A cysteine, the only one in the binding site, sits among leucines and charged side chains on the helical surface of our target, the CRISPR system Cms protein Csm2 from Desulfobaculum bizertense.

The target sequence: MGNSNTTQSYTSNSMEELVKENLFPSAHNDSENCQQLTKLLSTNAEEIAQVLCKERALKNTQIRRFYNEVQRLDRQLRCQYQQDKSTAFEKILPHIKLLRARVAFASSRENGSFTPAFRTFLDKRIEQITSIEDFRAFLLHFEAVLGFFSYKNRG

The starting design, a 65-residue minibinder: SAEDVVRQYFKMVPYEDAGNPEAIRKAIRELEKALEEEEDEEVKFIIQLFLNAYRRELREWFGES

This is the structural model for those sequences.
Amino acid sequence: MGNSNTTQSYTSNSMEELVKENLFPSAHNDSENCQQLTKLLSTNAEEIAQVLCKERALKNTQIRRFYNEVQRLDRQLRCQYQQDKSTAFEKILPHIKLLRARVAFASSRENGSFTPAFRTFLDKRIEQITSIEDFRAFLLHFEAVLGFFSYKNRG
Amino acid sequence: SAEDVVRQYFKMVPYEDAGNPEAIRKAIRELEKALEEEEDEEVKFIIQLFLNAYRRELREWFGES
Repeated sequence: MGNSNTTQSYTSNSMEELVKENLFPSAHNDSENCQQLTKLLSTNAEEIAQVLCKERALKNTQIRRFYNEVQRLDRQLRCQYQQDKSTAFEKILPHIKLLRARVAFASSRENGSFTPAFRTFLDKRIEQITSIEDFRAFLLHFEAVLGFFSYKNRG
Repeated sequence: SAEDVVRQYFKMVPYEDAGNPEAIRKAIRELEKALEEEEDEEVKFIIQLFLNAYRRELREWFGES
């Protein structure tokens, strides 16, 4: 009773499937959101990293560079909160959405180092950011994906 | 459990009204102790993610390392 055949039938989960569910399914249900965030920081993040690791052209430095861009926006959000807490997210949201344009532009370059799965990951997850809670969950989620990606590339 | 850690520390964002440095330092101490005591590697990973996030919050918001 072996599991030797599971690796050949195992590849059914595409990046599109892995990022299909929203960052938070409901703003009004803390239990459901905690369960979803737990998945985003564990099994979902690990599976996403596994798909990304199959893209031989994708390097840790490329993923980390984009993560650094997200962290820069987080710092800007904190600055905006000091100025006006009630409008801070709405002022930063266009810049967060602009990251999708950067993903599209990087994907179209002749020397494109951007890989299809990574593009899909970024595009879909950024599209799902509609609240400050979504953005903060995305930061944790992205860090988890990067952690699993880095771990798998060590070995 | 991993969900217990998420439930406990989920409210780190956004918490401008709860952005009290003493509260953040308390959370960091709790997460450090939990990390030392936890044996499940997946739970430890999630503890570390929140620990990193709270350390970033303290550093970026209040100028502490």

Every structure and binding verdict here comes from computation rather than experiment. The binder meets the target mainly through its first and third helices, and each round applies one or two mutations to the running best, initially the starting design. Target residues are always identified as such, and all others belong to the binder.

How does predicted affinity change with p.Phe10Tyr? It holds steady, so the starting design stays. In helix 1, Phe10 rests against target Phe24 and Leu37. Tyrosine keeps the leucine contact, trades target Phe24 for Cys34 and hydrogen-bonds to target Asp30. The gains and losses seem to cancel.

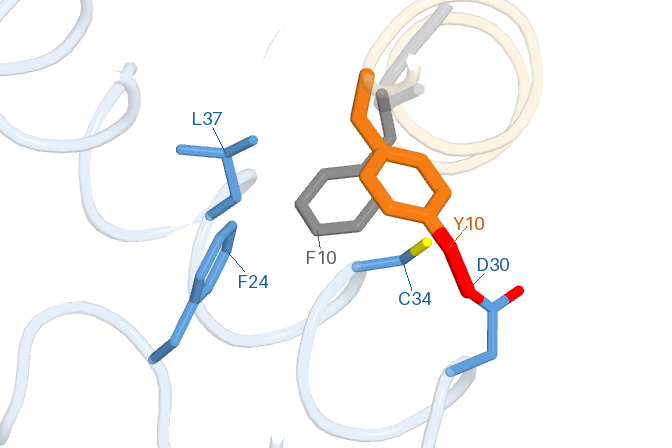
Close-up of p.Phe10Tyr with target Phe24, Asp30, Cys34 and Leu37, showing the old side chain in gray, the new in orange and target residues in blue. Only one of the repeated predictions is pictured each time, with dashes for its possible hydrogen bonds; the text goes by what most predictions agree on, which may be fewer bonds.

Is binding preserved in the p.Arg7His/p.Val13Arg variant? Yes, it is essentially preserved in the prediction, and the pair is not kept. In helix 1, His7 touches target Cys34 just as arginine does. Arg13 gives up valine's contact with target Arg136, but the Phe10 backbone gains a hydrogen bond to that residue, perhaps compensating.

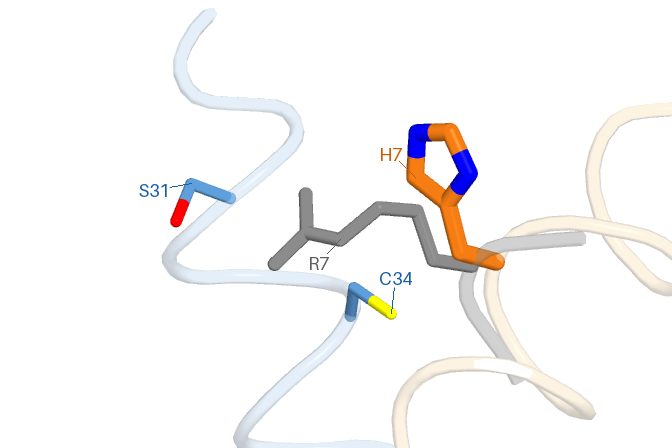
The p.Arg7His mutation with target Ser31 and Cys34.

Does p.Leu49Met do anything to binding at all? Yes, it weakens predicted binding and is dropped. Leu49, in helix 3, lies against target Leu41, Glu143 and Ala144. Methionine keeps these and reaches target Leu140, but Asn52 loses its hydrogen bond to target Glu143. The longer, more flexible chain may unsettle its neighbor.

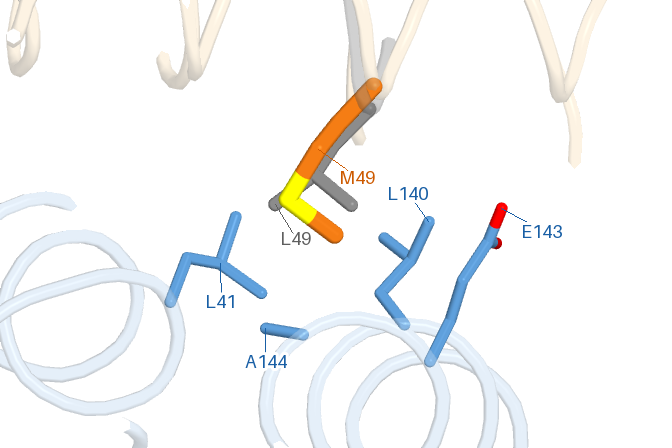
The p.Leu49Met mutation with target Leu41, Leu140, Glu143 and Ala144.

Assuming the p.Phe10Tyr/p.Glu57Asp variant were built, would it beat the running best? Probably not; they are predicted to be even, and neither mutation is kept. Tyr10 adds target Cys34 to phenylalanine's contacts. In helix 3, the shorter Asp57 keeps the salt bridge to target Arg78, loses the one to target Arg136 and sits near the like-charged target Asp74. Meanwhile, Arg56 gains a hydrogen bond to target Tyr67, and Val13 leaves target Arg136.

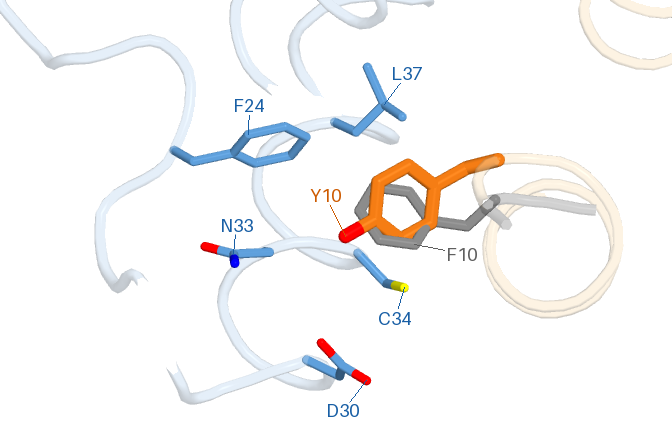
The p.Phe10Tyr mutation with target Phe24, Cys34 and Leu37.

Does p.Ala53Gln impair binding? No, it improves predicted binding and gives a new running best. Ala53, in helix 3, only grazes target Leu140, whereas glutamine is long enough to settle against it, plausibly filling a gap. The Phe10 backbone gains a hydrogen bond to target Arg136. Arg56 meets target Gln71 and switches its salt bridge from target Glu143 to Asp74, while Glu57 loses its bridge to target Arg78.

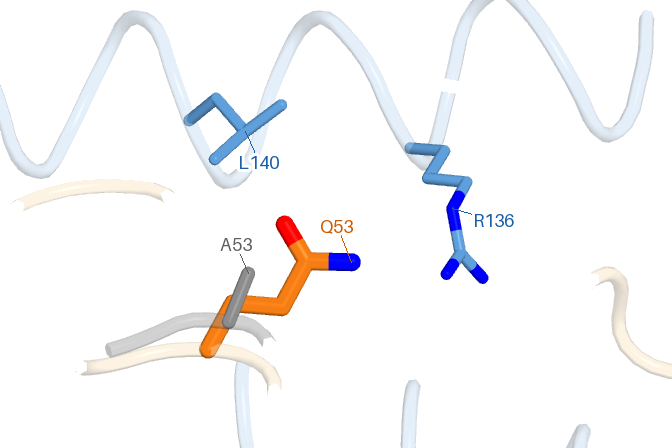
The p.Ala53Gln mutation with target Arg136 and Leu140.

What happens to predicted affinity with p.Ala2Ile/p.Glu16Lys? It falls sharply, and the pair is discarded. Ile2 makes fuller contact with target Thr38 than alanine does, but Glu3 leaves target Gln35 and Glu42 loses its hydrogen bond to target Ser42. In the loop, reversing the charge at position 16 removes a salt bridge to target Lys85. Either mutation could be responsible.

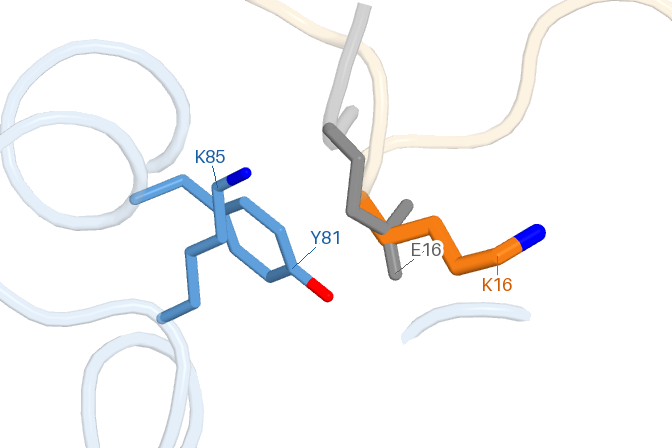
The p.Glu16Lys mutation with target Tyr81 and Lys85.

Is binding preserved with p.Phe10Tyr, now that Gln53 is present? No, predicted binding is reduced, so phenylalanine stays. Phe10 now nestles among target Phe24, Leu37, Arg136, Ala137 and Leu140. Tyrosine retains only target Leu37 and loses the backbone hydrogen bond. A hydroxyl tolerated in the starting design may not fit these closer surroundings.

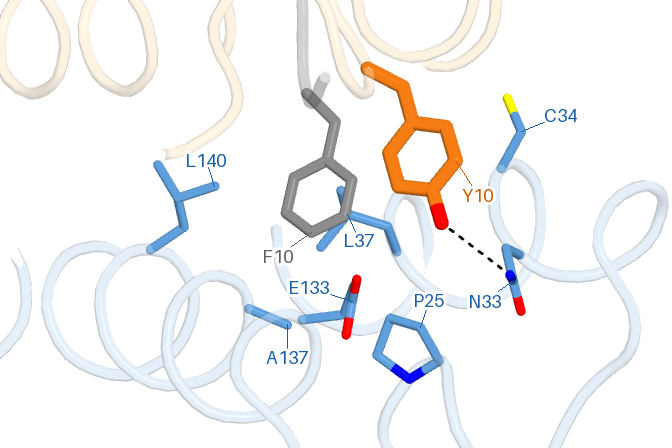
The p.Phe10Tyr mutation with target Leu37, Ala137 and Leu140.

Does p.Glu57Asn make any difference to binding? Not really; it is predicted to be neutral and is not kept. Glu57 leans on target Arg78 but lies near the negative target Asp74. Asparagine removes both the packing and the likely repulsion. Any relief may be offset by lost salt bridges, from Arg56 to target Asp74 and from Glu60 to target Arg78.

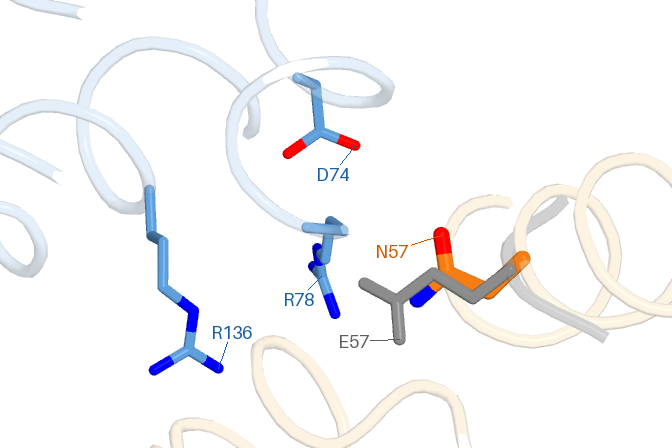
The p.Glu57Asn mutation with target Asp74, Arg78 and Arg136.

If p.Tyr15Arg/p.Phe50Tyr were built, would it outdo the running best? Probably not; it is predicted to fall short and is set aside. The loop's Tyr15 hydrogen-bonds to target Asp74 and lies among target Leu77, Arg78, Tyr81, Ile132 and Arg136. Arginine keeps only the isoleucine contact and brings positive charge near both target arginines. In helix 3, Tyr50 holds target Leu140 but loses target Leu41. Repulsion and poorer packing could both contribute.

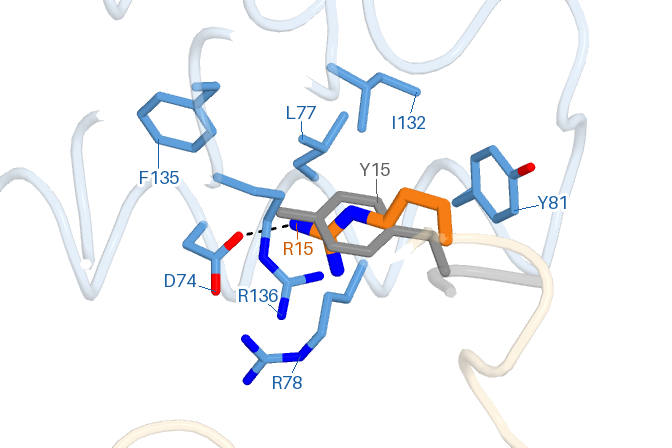
The p.Tyr15Arg mutation with target Asp74, Arg78, Ile132 and Arg136.

Does p.Ile46Phe/p.Glu57Lys impair binding? Yes, modelled binding is severely impaired, and neither helix 3 mutation is kept. Ile46 touches target Leu41, and the bulkier phenylalanine spreads onto target Thr38 and Ser42 too, while Glu42 loses its hold on that serine. Lys57 turns a like-charge encounter with target Asp74 into a salt bridge but leaves target Arg78. Crowding at position 46 is plausible, though this pair cannot isolate it.

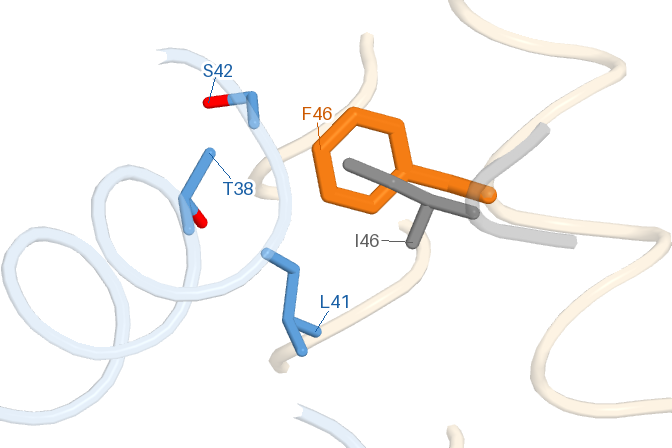
The p.Ile46Phe mutation with target Thr38, Leu41 and Ser42.

How does predicted affinity respond to p.Ala2Asn/p.Glu3His? It falls, so the running best stands. At the start of helix 1, Asn2 meets target Thr38 more fully than alanine, and His3 retains glutamate's contacts with target Cys34 and Gln35. The cost may lie elsewhere, since Arg7 parts from target Cys34 and Glu42 from target Ser42.

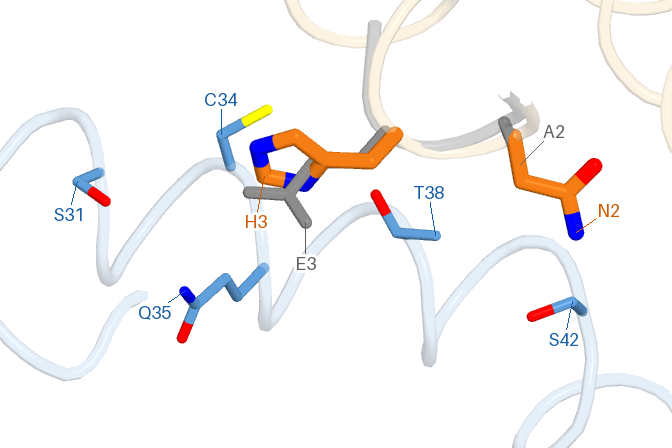
The p.Ala2Asn/p.Glu3His mutations with target Cys34, Gln35, Thr38 and Ser42.

Does the p.Arg7Met/p.Arg56Lys variant preserve binding? No, computed binding is reduced, and both arginines stay. Met7 still touches target Cys34. Lys56 keeps the salt bridge to target Asp74 but loses arginine's contact with target Gln71, and Lys11 loses its bridge to target Asp30. Conserving a charge need not conserve the packing around it, although either mutation may cause the decline.

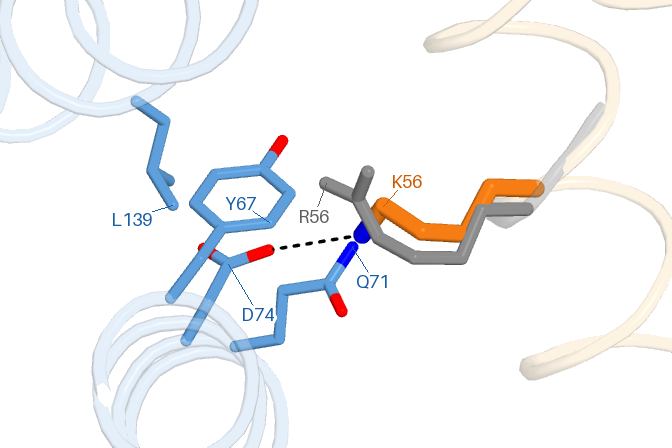
The p.Arg56Lys mutation with target Tyr67, Gln71, Asp74 and Leu139.

Does p.Glu16Ala/p.Phe50Leu affect binding at all? Yes, it greatly weakens predicted binding and is dropped. Ala16 touches target Tyr81 but cannot replace glutamate's salt bridge to target Lys85. Where Phe50 spans target Leu41 and Leu140, the smaller leucine reaches only the latter. Both losses may matter.

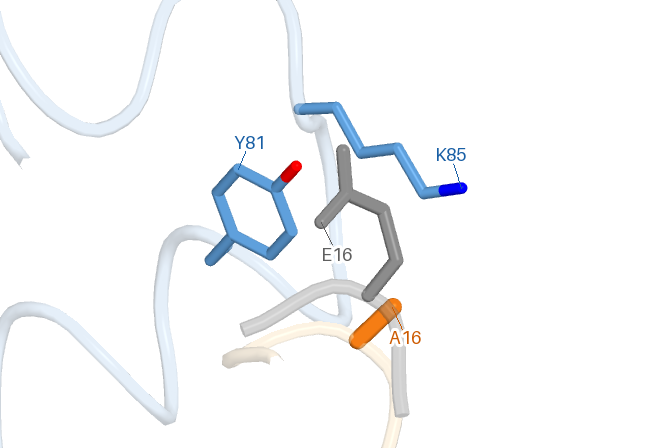
The p.Glu16Ala mutation with target Tyr81 and Lys85.

Would a p.Phe10Val variant, once built, beat the running best? Probably not; it is expected to fall short, so Phe10 remains. Valine merely brushes target Cys34 and Leu37, apparently too short to fill the space the ring occupies between target Phe24 and Leu140. The salt bridge from Lys11 to target Asp30 also disappears.

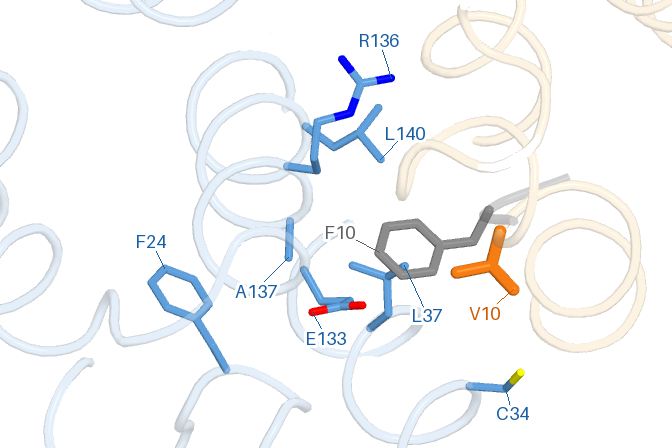
The p.Phe10Val mutation with target Phe24, Cys34, Leu37 and Leu140.

Is binding impaired by p.Ile46Tyr? Yes, predicted binding is badly impaired, and isoleucine stays. Tyrosine keeps target Leu41 and extends to target Ser42, but Glu42 loses its hydrogen bond there and Glu3 leaves target Cys34 and Gln35. This mutation comes alone, which strengthens the inference that an aromatic ring is too bulky at position 46.

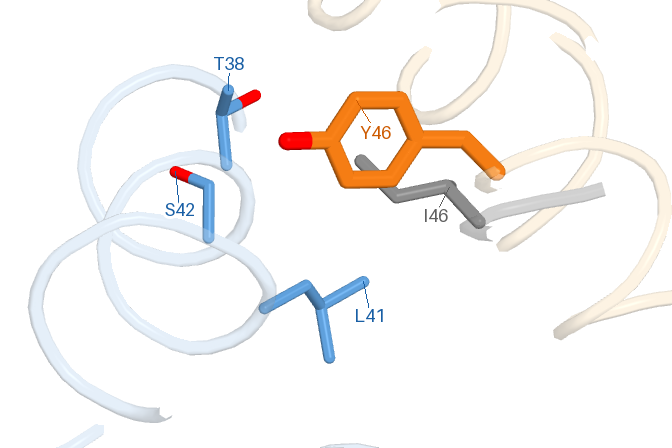
The p.Ile46Tyr mutation with target Thr38, Leu41 and Ser42.

What does p.Tyr15Asn do to predicted affinity? It holds steady, and the running best is unchanged. Of tyrosine's broad network, the small, neutral asparagine keeps only target Tyr81, while Met12 picks up target Glu133. The contacts do not explain why so much can be lost at no clear cost.

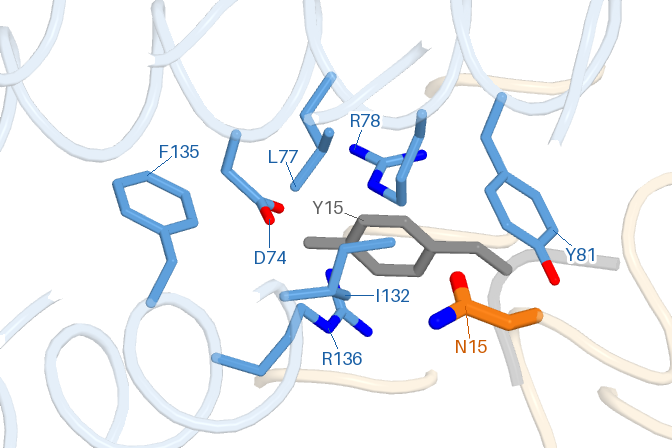
The p.Tyr15Asn mutation with target Asp74, Arg78, Tyr81 and Ile132.

Is binding maintained in the p.Glu16Asp/p.Phe50Leu variant? No, it is predicted to be reduced, and the pair is discarded. Asp16 keeps the negative charge but loses the bridge to target Lys85, perhaps for lack of reach. Leu50 again holds target Leu140 without target Leu41. The two effects cannot be separated here.

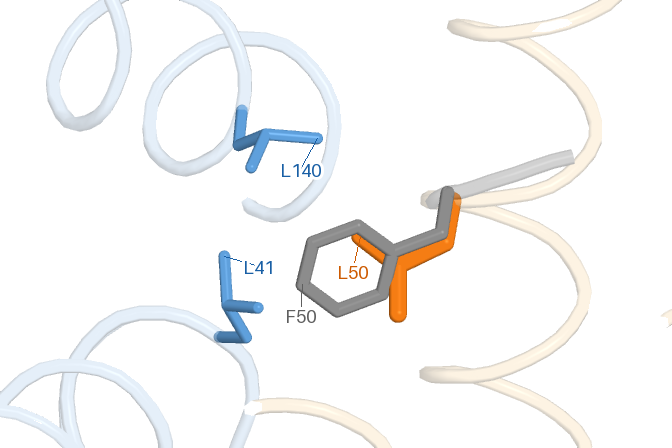
The p.Phe50Leu mutation with target Leu41 and Leu140.

Does p.Pro14Lys/p.Glu42Met do anything to binding? Yes, it strengthens predicted binding and becomes the running best. At the end of helix 1, Pro14 has no lasting target contact, whereas lysine forms a salt bridge with target Asp30. In helix 3, Met42 gives up the hydrogen bond to target Ser42 but still lies against it and adds hydrophobic contact with target Phe148. Phe10 shifts toward target Asn33 and Cys34, and Met12 takes over its backbone hydrogen bond to target Arg136. Either mutation, or both, may supply the gain.

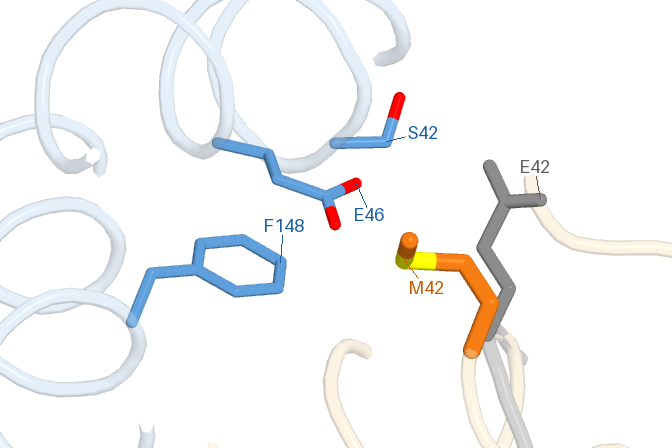
The p.Glu42Met mutation with target Ser42, Glu46 and Phe148.

The best design overall carries p.Pro14Lys/p.Glu42Met/p.Ala53Gln. It is predicted to bind far better than the starting design, with a confidently modelled interface.

Its sequence: SAEDVVRQYFKMVKYEDAGNPEAIRKAIRELEKALEEEEDEMVKFIIQLFLNQYRRELREWFGES

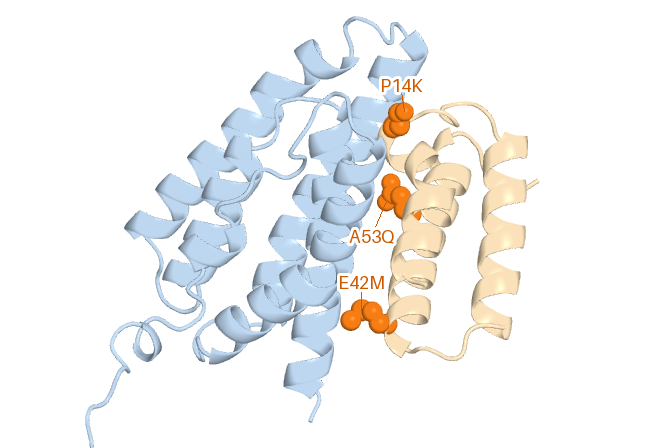
The whole final complex, with the target in pale blue, the binder in pale orange and the side chains that differ from the start as orange spheres.

So what does this target want from a binder? The predictions favor a closely fitted hydrophobic center. Val6 and Phe10 cover target Cys34 and Leu37, while Phe45, Ile46, Leu49 and Phe50 cover target Leu41, Leu140, Ala144 and Phe148. Among the residues tried, they favor phenylalanine at position 10 and branched aliphatic chains at 46 and 49. Phenylalanine also looks preferable at 50, although it is never changed alone.

Around that center, the predictions favor side chains with reach. Glutamine at 53, the only gain traced to a single mutation, first meets target Leu140 and ends up hydrogen-bonded to target Asp74. Lysine at 14 and methionine at 42 are favored as a pair. Complementary charges line the rim, with Arg56 facing target Glu143, Glu57 facing target Arg136, and Glu60 facing target Arg75 and Arg78. Positions 15 and 57 each tolerate asparagine, so a residue with contacts is not necessarily essential.

The predictions argue against aromatic bulk at 46, methionine at 49, and valine or tyrosine at 10 once Gln53 is present. Less firmly, because the evidence comes from paired mutations, they discourage arginine at 15, replacing Glu16 and enlarging Ala2.